Reshaping a nanobody surface against a SEC7 domain-containing protein

The surface covered here is a greasy helical ridge with charged residues along its edges. It belongs to a SEC7 domain-containing protein from jawed vertebrates (Gnathostomata), and the sequence shown may be one domain of it. SEC7 domains are best known for activating small GTPases of the Arf family. The binder is a nanobody, a single antibody domain that reaches its target mainly through its loops. All structures and outcomes here come from computation, not measurement, so every statement about binding is a prediction. Residues are numbered sequentially along each chain.

Target sequence: MLPPELGITILSYLNATDLCLAGCVWQDLGNDEYLWQGLCKSTWGHCSIYNKRLPAGFSYRRLYLQLDEGSLTFNANPQEGISYFMSKGILVDHPKELAKFIFYTRRLNWKMLRIYLDERRDVLDELVTLHNFSNQFLPNALRDFFRHIHAPEERGEYLETLITKFSHRFCTCNPALVRDLGLNPDAVYVLCYSLILLSIDLTSPHVKNKMSKREFIRNTRRAAHNVSEDFVGHLYDNIYLIGHVAA

Starting binder sequence: DVQLVESGGGLVNPGGSLRLSCAASGRTLSTDSMGWFRQAPGKEREFVVAIGAVGLIMDAVSLEGRFTISRDNAKNTVYLQINSLRPEDTAVYYCASPRGFNLKNPKLEEAWSYWGQGTLVTVSS

In silico complex, binder last:
Amino acid sequence: MLPPELGITILSYLNATDLCLAGCVWQDLGNDEYLWQGLCKSTWGHCSIYNKRLPAGFSYRRLYLQLDEGSLTFNANPQEGISYFMSKGILVDHPKELAKFIFYTRRLNWKMLRIYLDERRDVLDELVTLHNFSNQFLPNALRDFFRHIHAPEERGEYLETLITKFSHRFCTCNPALVRDLGLNPDAVYVLCYSLILLSIDLTSPHVKNKMSKREFIRNTRRAAHNVSEDFVGHLYDNIYLIGHVAA
Amino acid sequence: DVQLVESGGGLVNPGGSLRLSCAASGRTLSTDSMGWFRQAPGKEREFVVAIGAVGLIMDAVSLEGRFTISRDNAKNTVYLQINSLRPEDTAVYYCASPRGFNLKNPKLEEAWSYWGQGTLVTVSS
Repeated sequence: MLPPELGITILSYLNATDLCLAGCVWQDLGNDEYLWQGLCKSTWGHCSIYNKRLPAGFSYRRLYLQLDEGSLTFNANPQEGISYFMSKGILVDHPKELAKFIFYTRRLNWKMLRIYLDERRDVLDELVTLHNFSNQFLPNALRDFFRHIHAPEERGEYLETLITKFSHRFCTCNPALVRDLGLNPDAVYVLCYSLILLSIDLTSPHVKNKMSKREFIRNTRRAAHNVSEDFVGHLYDNIYLIGHVAA
Repeated sequence: DVQLVESGGGLVNPGGSLRLSCAASGRTLSTDSMGWFRQAPGKEREFVVAIGAVGLIMDAVSLEGRFTISRDNAKNTVYLQINSLRPEDTAVYYCASPRGFNLKNPKLEEAWSYWGQGTLVTVSS
């Protein structure tokens, strides 16, 4: 027989399905509120309910099931999902709280998030401010941003908004780089657009003559005059070696 | 509806220069990309050059820098300066505009939604 402490440790590595199955064999451990609390907080890192007194009869096991159901509901219809979370007291209708919820989970479908954020630009603004781009190379920061807030396929105004907000946030996070390179949000916007175009060109299967490093430097510096050749060259190398910034 | 009207085509001697204009009218988005394509007799339409909303330029490498695009946002007009003209540059030149800002490759026709009727450039031998 395993010691109870070792049993709790083993169960702490399980997903929710496996913990439910373990509860069929080890009922006391499978219903452990400490394990369910860990699962909630590891899967949904921020909920408004975490900072409140829990109502009578509340359990983290039940919260997990509600979070999962609410996430599935959101992925079918964002407005219904948010309404579900609010009706359960999991979230409050405050842009910062909603942005934190979104930022600390990967359980929400990216197409549905895009629809929601396009409607809730106040939440989008808060979500952008949660990103810390300090000491990140520009293409890496942009990839991280788009991995979290997915680039739209077809809506130009929304994508321009995302790049604009990213550019301001990047400059805010990197004041020394901005000062040393003479950058500003407008210049970063141009660099990001250039990186996206390069990404598209290098990954397009039907394009015979892809953009060279020399062409990229020439084209980019034509629009962003004050950015050094060396810096733009490193941007090219990053895309060439690592790949698309908005995949 | 967006209308694109090319002008400036005509007959020119080898080694000469020509400037094409593309005036946009209607609900043209002044912040949109604009591009030039050409179609030589018996060939598929091919990409020449594009200019993006922020002034980024993408040009076809095979044209060896002889084609220069510029934009006058106040007039909602794009220009194509063609230098050192060769007989193989004989084609109908089309300007194009996308529906809006998008992530499609400007070198491909699928990135462009509005097209002009074209203007013929003939380079005599």

On the target, Tyr189, Val190, Tyr193, Ser194 and Leu197 form the centre of the site, with Leu159 and Ile200 close by. Asp201, Glu215, Arg218 and Arg222 supply charge. In the starting binder, CDR2 places Val54 and Leu56 on the central residues, while Asp59 forms a salt bridge with target Arg218. CDR3 adds Phe101 and Leu103 against greasy residues, Asn105 hydrogen-bonded to Asp201 and Ser204, and Lys107 in a salt bridge with Asp201. This binder is the first reference.

The first round makes one change in CDR2, Gly52Leu. Following Gly52Leu, the modelled complex shows impaired binding, and the reference stays. Gly52 has no steady contact with the target, and the model finds no dependable placement for Leu52. The contacts therefore do not explain the loss.

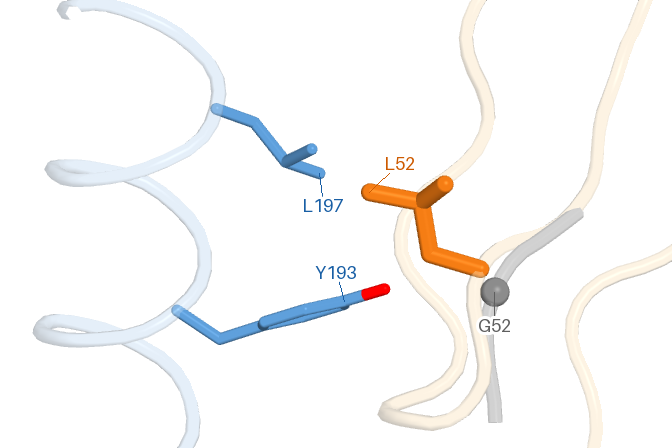
Gly52Leu near target Tyr193 and Leu197, with the old side chain gray, the new one orange and the target's residues blue. Only one of the repeated predictions is pictured each time, with dashes for its possible hydrogen bonds; some don't hold up in repeat predictions, and the text doesn't count them.

The next change is Met34Val, in CDR1. When it is applied, predicted binding to the target should persist essentially unchanged, and the reference is kept. Neither Met34 nor Val34 steadily touches the target, which probably explains why the change matters so little.

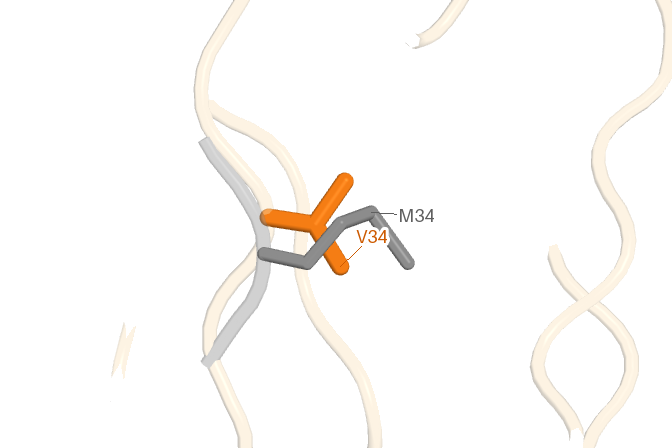
Met34Val in CDR1, with no target residue close enough to be drawn.

A round of three changes follows: Leu56Tyr and Asp59Ser in CDR2, and Asn105His in CDR3. Together they yield a binder predicted to grip the target less firmly than the reference, which stays. Leu56 had rested on Tyr193, Ser194 and Leu197, Asp59 had paired with Arg218, and Asn105 had bonded to Asp201 and Ser204. The new side chains have no reliable placement. One likely contributor is that serine, being uncharged, cannot replace the salt bridge to Arg218, but the three effects cannot be separated.

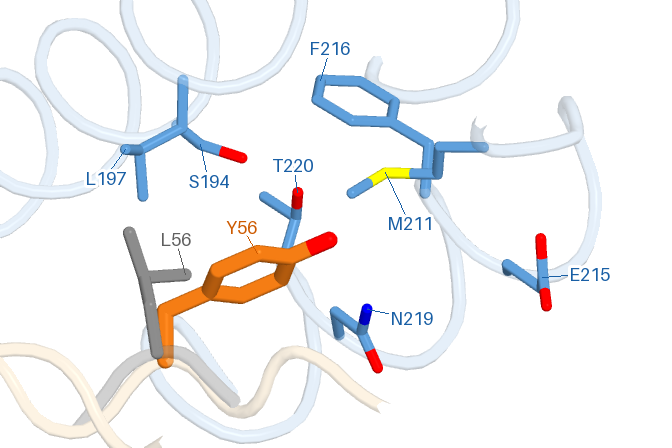
Leu56Tyr beside target Ser194, Leu197, Met211 and Glu215.

Next come Leu56Asn in CDR2 with Leu103Phe and Leu108Ser in CDR3. Binding to the target is what is examined for this variant, and the predicted result is a loss relative to the reference, which is retained. The three leucines had covered Tyr193 and Leu197, then Leu159, Ile196 and Ile200, and finally Val207. None of their replacements settles clearly in the model. Polar asparagine and serine are probably poorer partners for such greasy neighbours, though no single change can be blamed.

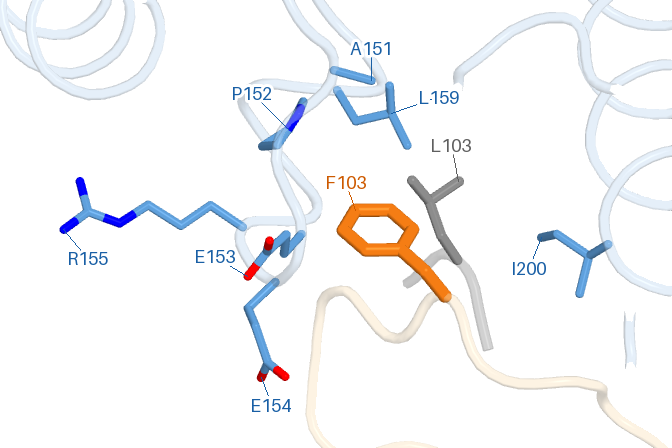
Leu103Phe near target Arg155, Leu159 and Ile200.

Pro98Arg and Arg99His alter two neighbouring CDR3 residues. Following this pair, the modelled complex shows impaired binding, and the reference does not move. Neither original residue holds a steady contact, and neither new one can be placed with assurance. The contacts give no reason for the loss, nor do they show which change causes it.

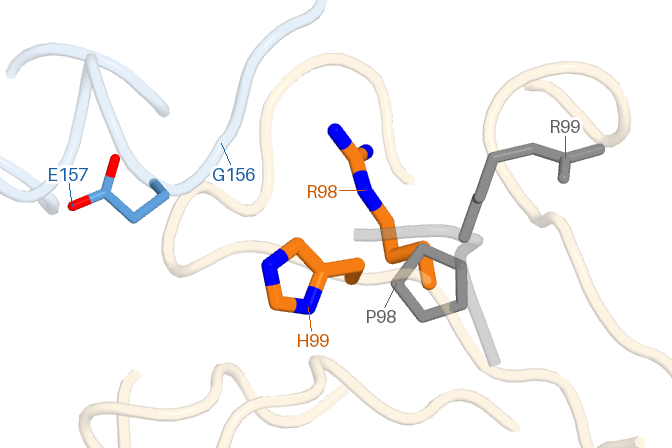
Pro98Arg and Arg99His near target Gly156 and Glu157.

Three more CDR3 changes are Phe101Leu, Lys104Leu and Trp112Tyr. When they are applied, predicted binding should stay about the same, and the reference remains. Phe101 packs against Gly156, Leu159, Glu160 and Tyr193. Leu101 keeps the last three and adds a hydrogen bond between its backbone and that of Gly156. Residue 104 only grazes Ile200 in either form, and residue 112 makes no steady contact. Leucine probably suffices at 101 because it is still greasy, even without an aromatic ring.

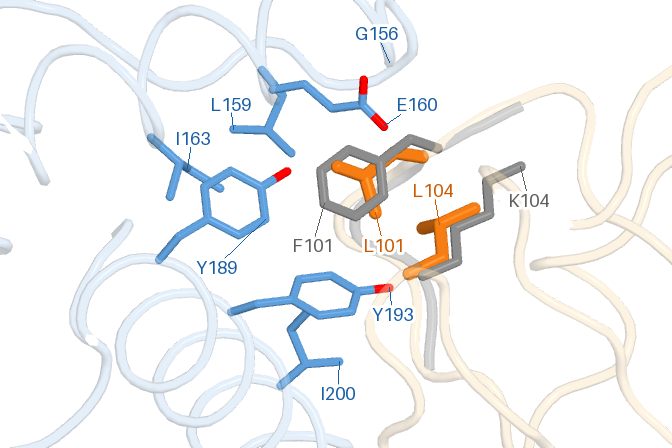
Phe101Leu and Lys104Leu near target Leu159, Glu160, Tyr193 and Ile200.

Ile57Leu in CDR2 now joins Phe101Tyr and Leu108Lys in CDR3. The trio yields a binder that, compared with the reference, is predicted to grip the target less firmly, so the reference holds. Ile57 had packed against Arg222 and hydrogen-bonded through its backbone to Asn219. Phe101 had covered Leu159 and Tyr193, and Leu108 had covered Val207. The new contacts are unresolved. Charged lysine is likely a poor match for Val207, but the other two changes may share the cost.

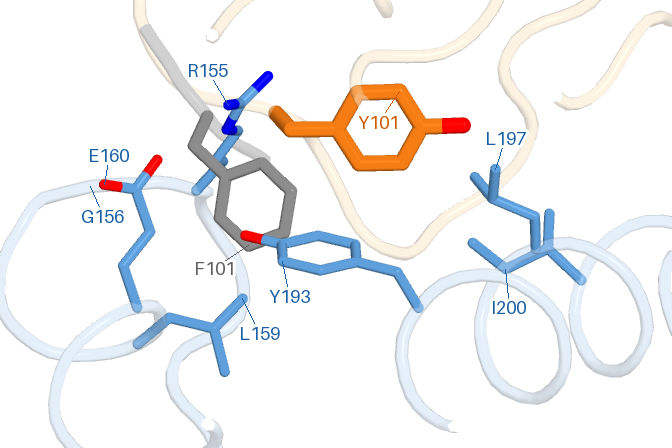
Phe101Tyr near target Arg155, Leu159, Glu160 and Tyr193.

Gly52Leu returns, now with Phe101Ile and Lys104Gly. Binding to the target is what is examined for this variant, and the predicted result is a gain over the reference. Leu52, Ile101 and Gly104 are carried forward together as the new reference. Leu52 now packs on Leu197, a plausible match of greasy side chains. Ile101 is left with only Glu160, residue 104 still grazes Ile200, and Val54 loses Val190. Since Leu52 alone fared worse earlier, the gain belongs to the combination.

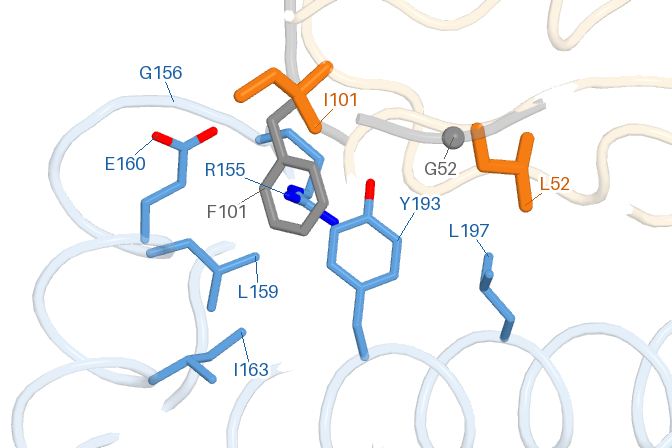
Phe101Ile and Gly52Leu near target Leu159, Glu160, Tyr193 and Leu197.

The following round combines Leu29Val in CDR1 with Pro98Gly and Asn105His in CDR3. Following these changes, the modelled complex shows impaired binding, and the reference is unchanged. Positions 29 and 98 lack steady contacts before and after. His105 still meets Ile200, Val207 and Asp201 but loses the hydrogen bond to Ser204. In CDR2, Leu52 loses Leu197, Ile57 its bond to Asn219 and Met58 its packing on Met211. These losses fit the decline, without assigning it to one change.

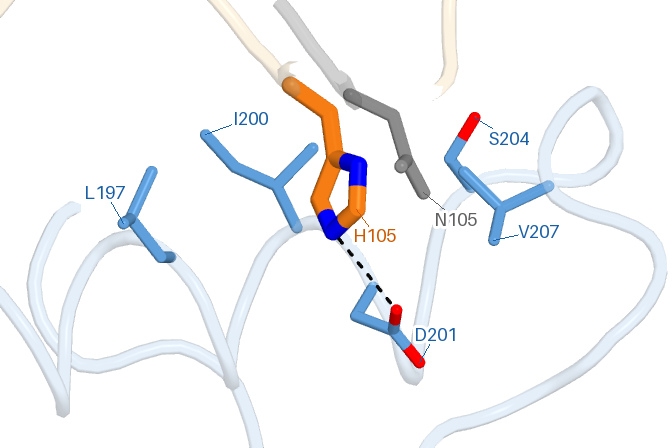
Asn105His near target Ile200, Asp201, Ser204 and Val207.

Leu56Met and Met58His in CDR2 are then tried with Leu108Tyr in CDR3. When they are applied, predicted binding to the target should weaken greatly, and the reference stays. Leu56 had packed on Val190, Tyr193, Ser194 and Ala223, Met58 on Met211, and Leu108 on His206 and Val207. No replacement has a trustworthy placement, so the contacts cannot explain why the fall is so large.

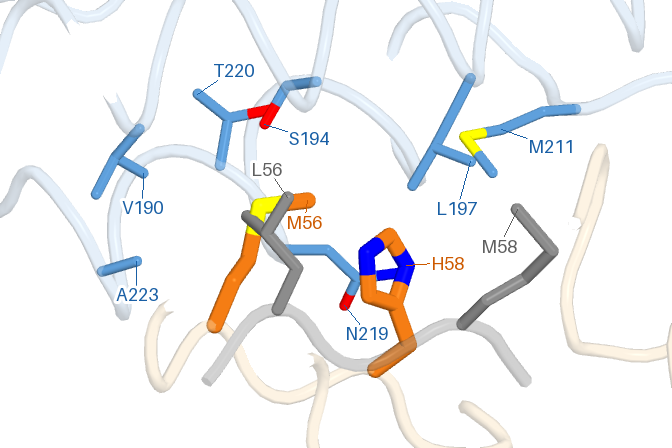
Leu56Met and Met58His near target Val190, Ser194, Leu197 and Met211.

Pro98Arg is now made alone. It yields a binder predicted to grip the target more firmly than the reference, and Arg98 is carried forward. Pro98 had no steady contact, whereas Arg98 lightly touches Tyr193 and Leu197, perhaps because its side chain is longer. Nearby, Ile101 gains Leu159 and Tyr189, and Asn102 gains Arg155, while Asn105 gives up its hydrogen bond to Asp201. Arginine here accompanied a loss when paired with Arg99His, but that was in the starting binder.

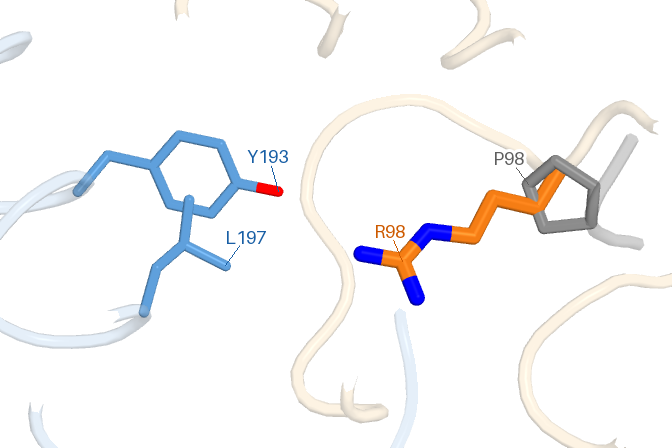
Pro98Arg near target Tyr193 and Leu197.

Two glycines come next, Val54Gly in CDR2 and Asn102Gly in CDR3. Binding to the target is what is examined for this variant, and the predicted result is a gain over the reference. Both glycines are carried forward. Val54 had packed on Tyr189 and Tyr193, and Asn102 on Arg155; the glycines make only glancing contact. Yet Ala53 gains Tyr193, Leu56 gains Val190, and Met58 exchanges Met211 for Leu197. Smaller residues may give their neighbours room to settle, but the two changes are not separated.

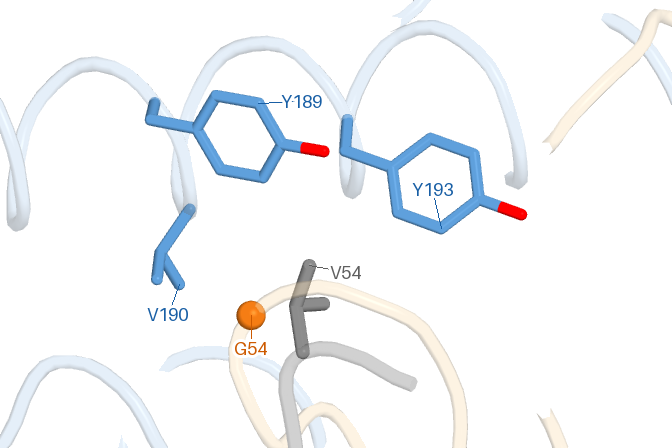
Val54Gly near target Tyr189, Val190 and Tyr193.

Ile57Val in CDR2 and Gly102Ser in CDR3 are tested together. Following them, the modelled complex shows impaired binding, and the reference is retained. Val57 still packs on Arg222. Ser102 packs on Arg155 and forms a backbone hydrogen bond to Tyr193, and Asp59 gains a salt bridge with Arg222. Leu52 and Met58, however, both lose Leu197. That loss may outweigh the gains, though the contacts do not settle the matter.

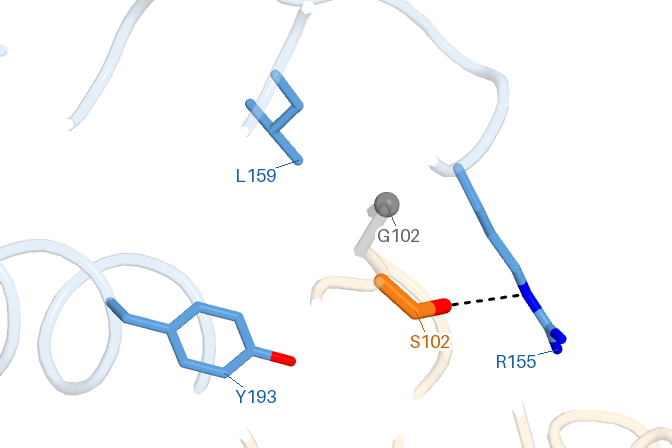
Gly102Ser near target Arg155, Leu159 and Tyr193.

Leu103Ile is a single change in CDR3. When it is applied, predicted binding to the target should weaken greatly, and the reference stands. Leu103 packs on Ile200. Ile103 instead packs on Asn219 and Ala223, with a backbone hydrogen bond to Ser194, while Ile57 loses Arg222, Met58 loses Leu197 and Arg98 loses its hydrogen bond to Tyr193. Isoleucine is as greasy as leucine but shaped differently, so shape is the likelier cause.

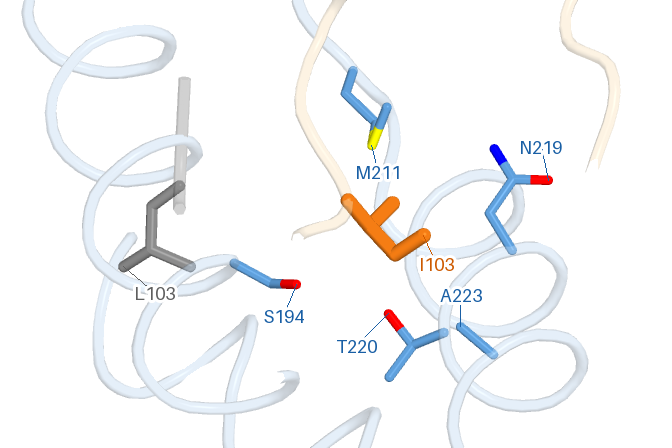
Leu103Ile near target Ser194, Met211, Asn219 and Ala223.

The best design overall is therefore the reference that carries Gly52Leu, Val54Gly, Pro98Arg, Phe101Ile, Asn102Gly and Lys104Gly. Its binding is predicted to be far better than that of the starting binder.

Final binder sequence: DVQLVESGGGLVNPGGSLRLSCAASGRTLSTDSMGWFRQAPGKEREFVVAILAGGLIMDAVSLEGRFTISRDNAKNTVYLQINSLRPEDTAVYYCASRRGIGLGNPKLEEAWSYWGQGTLVTVSS

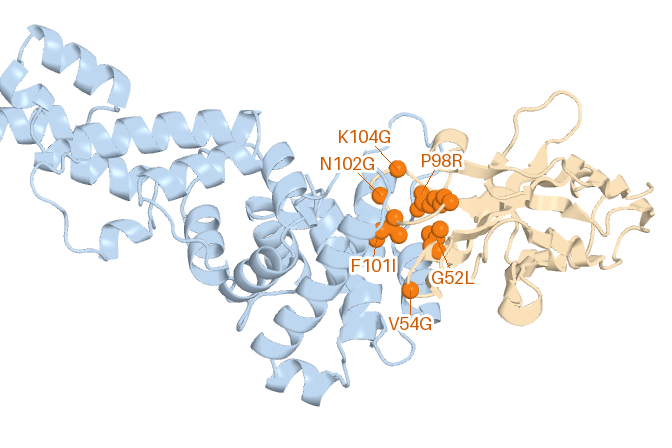
The whole final complex, with the target pale blue, the binder pale orange and the side chains changed from the start shown as orange spheres.

For this target, the predictions favor a binder that covers the ridge with well-shaped greasy side chains and keeps its polar contacts at the edges. Leucine at 103 has the clearest support, since isoleucine alone is very costly there. Leucines at 56 and 108 also look worth keeping, although their replacements were only tried in groups. Position 101 accepts phenylalanine or leucine and carries isoleucine in the best design; tyrosine appears only in a losing group.

Arg98 is favored by a change made alone, and in the final model it packs on Arg155 and hydrogen-bonds to Tyr193. Asp59 facing Arg218 and Asn105 facing Asp201 and Ser204 are best left in place, though the evidence again comes from grouped changes. Lys107, paired with Asp201, was never varied. Leu52 helps only in company, and the glycines at 54 and 102 are supported as a pair.

What the predictions advise against is putting polar or charged groups where leucine meets the greasy surface, assuming that similar greasy residues are interchangeable, or judging a change by its new contacts alone.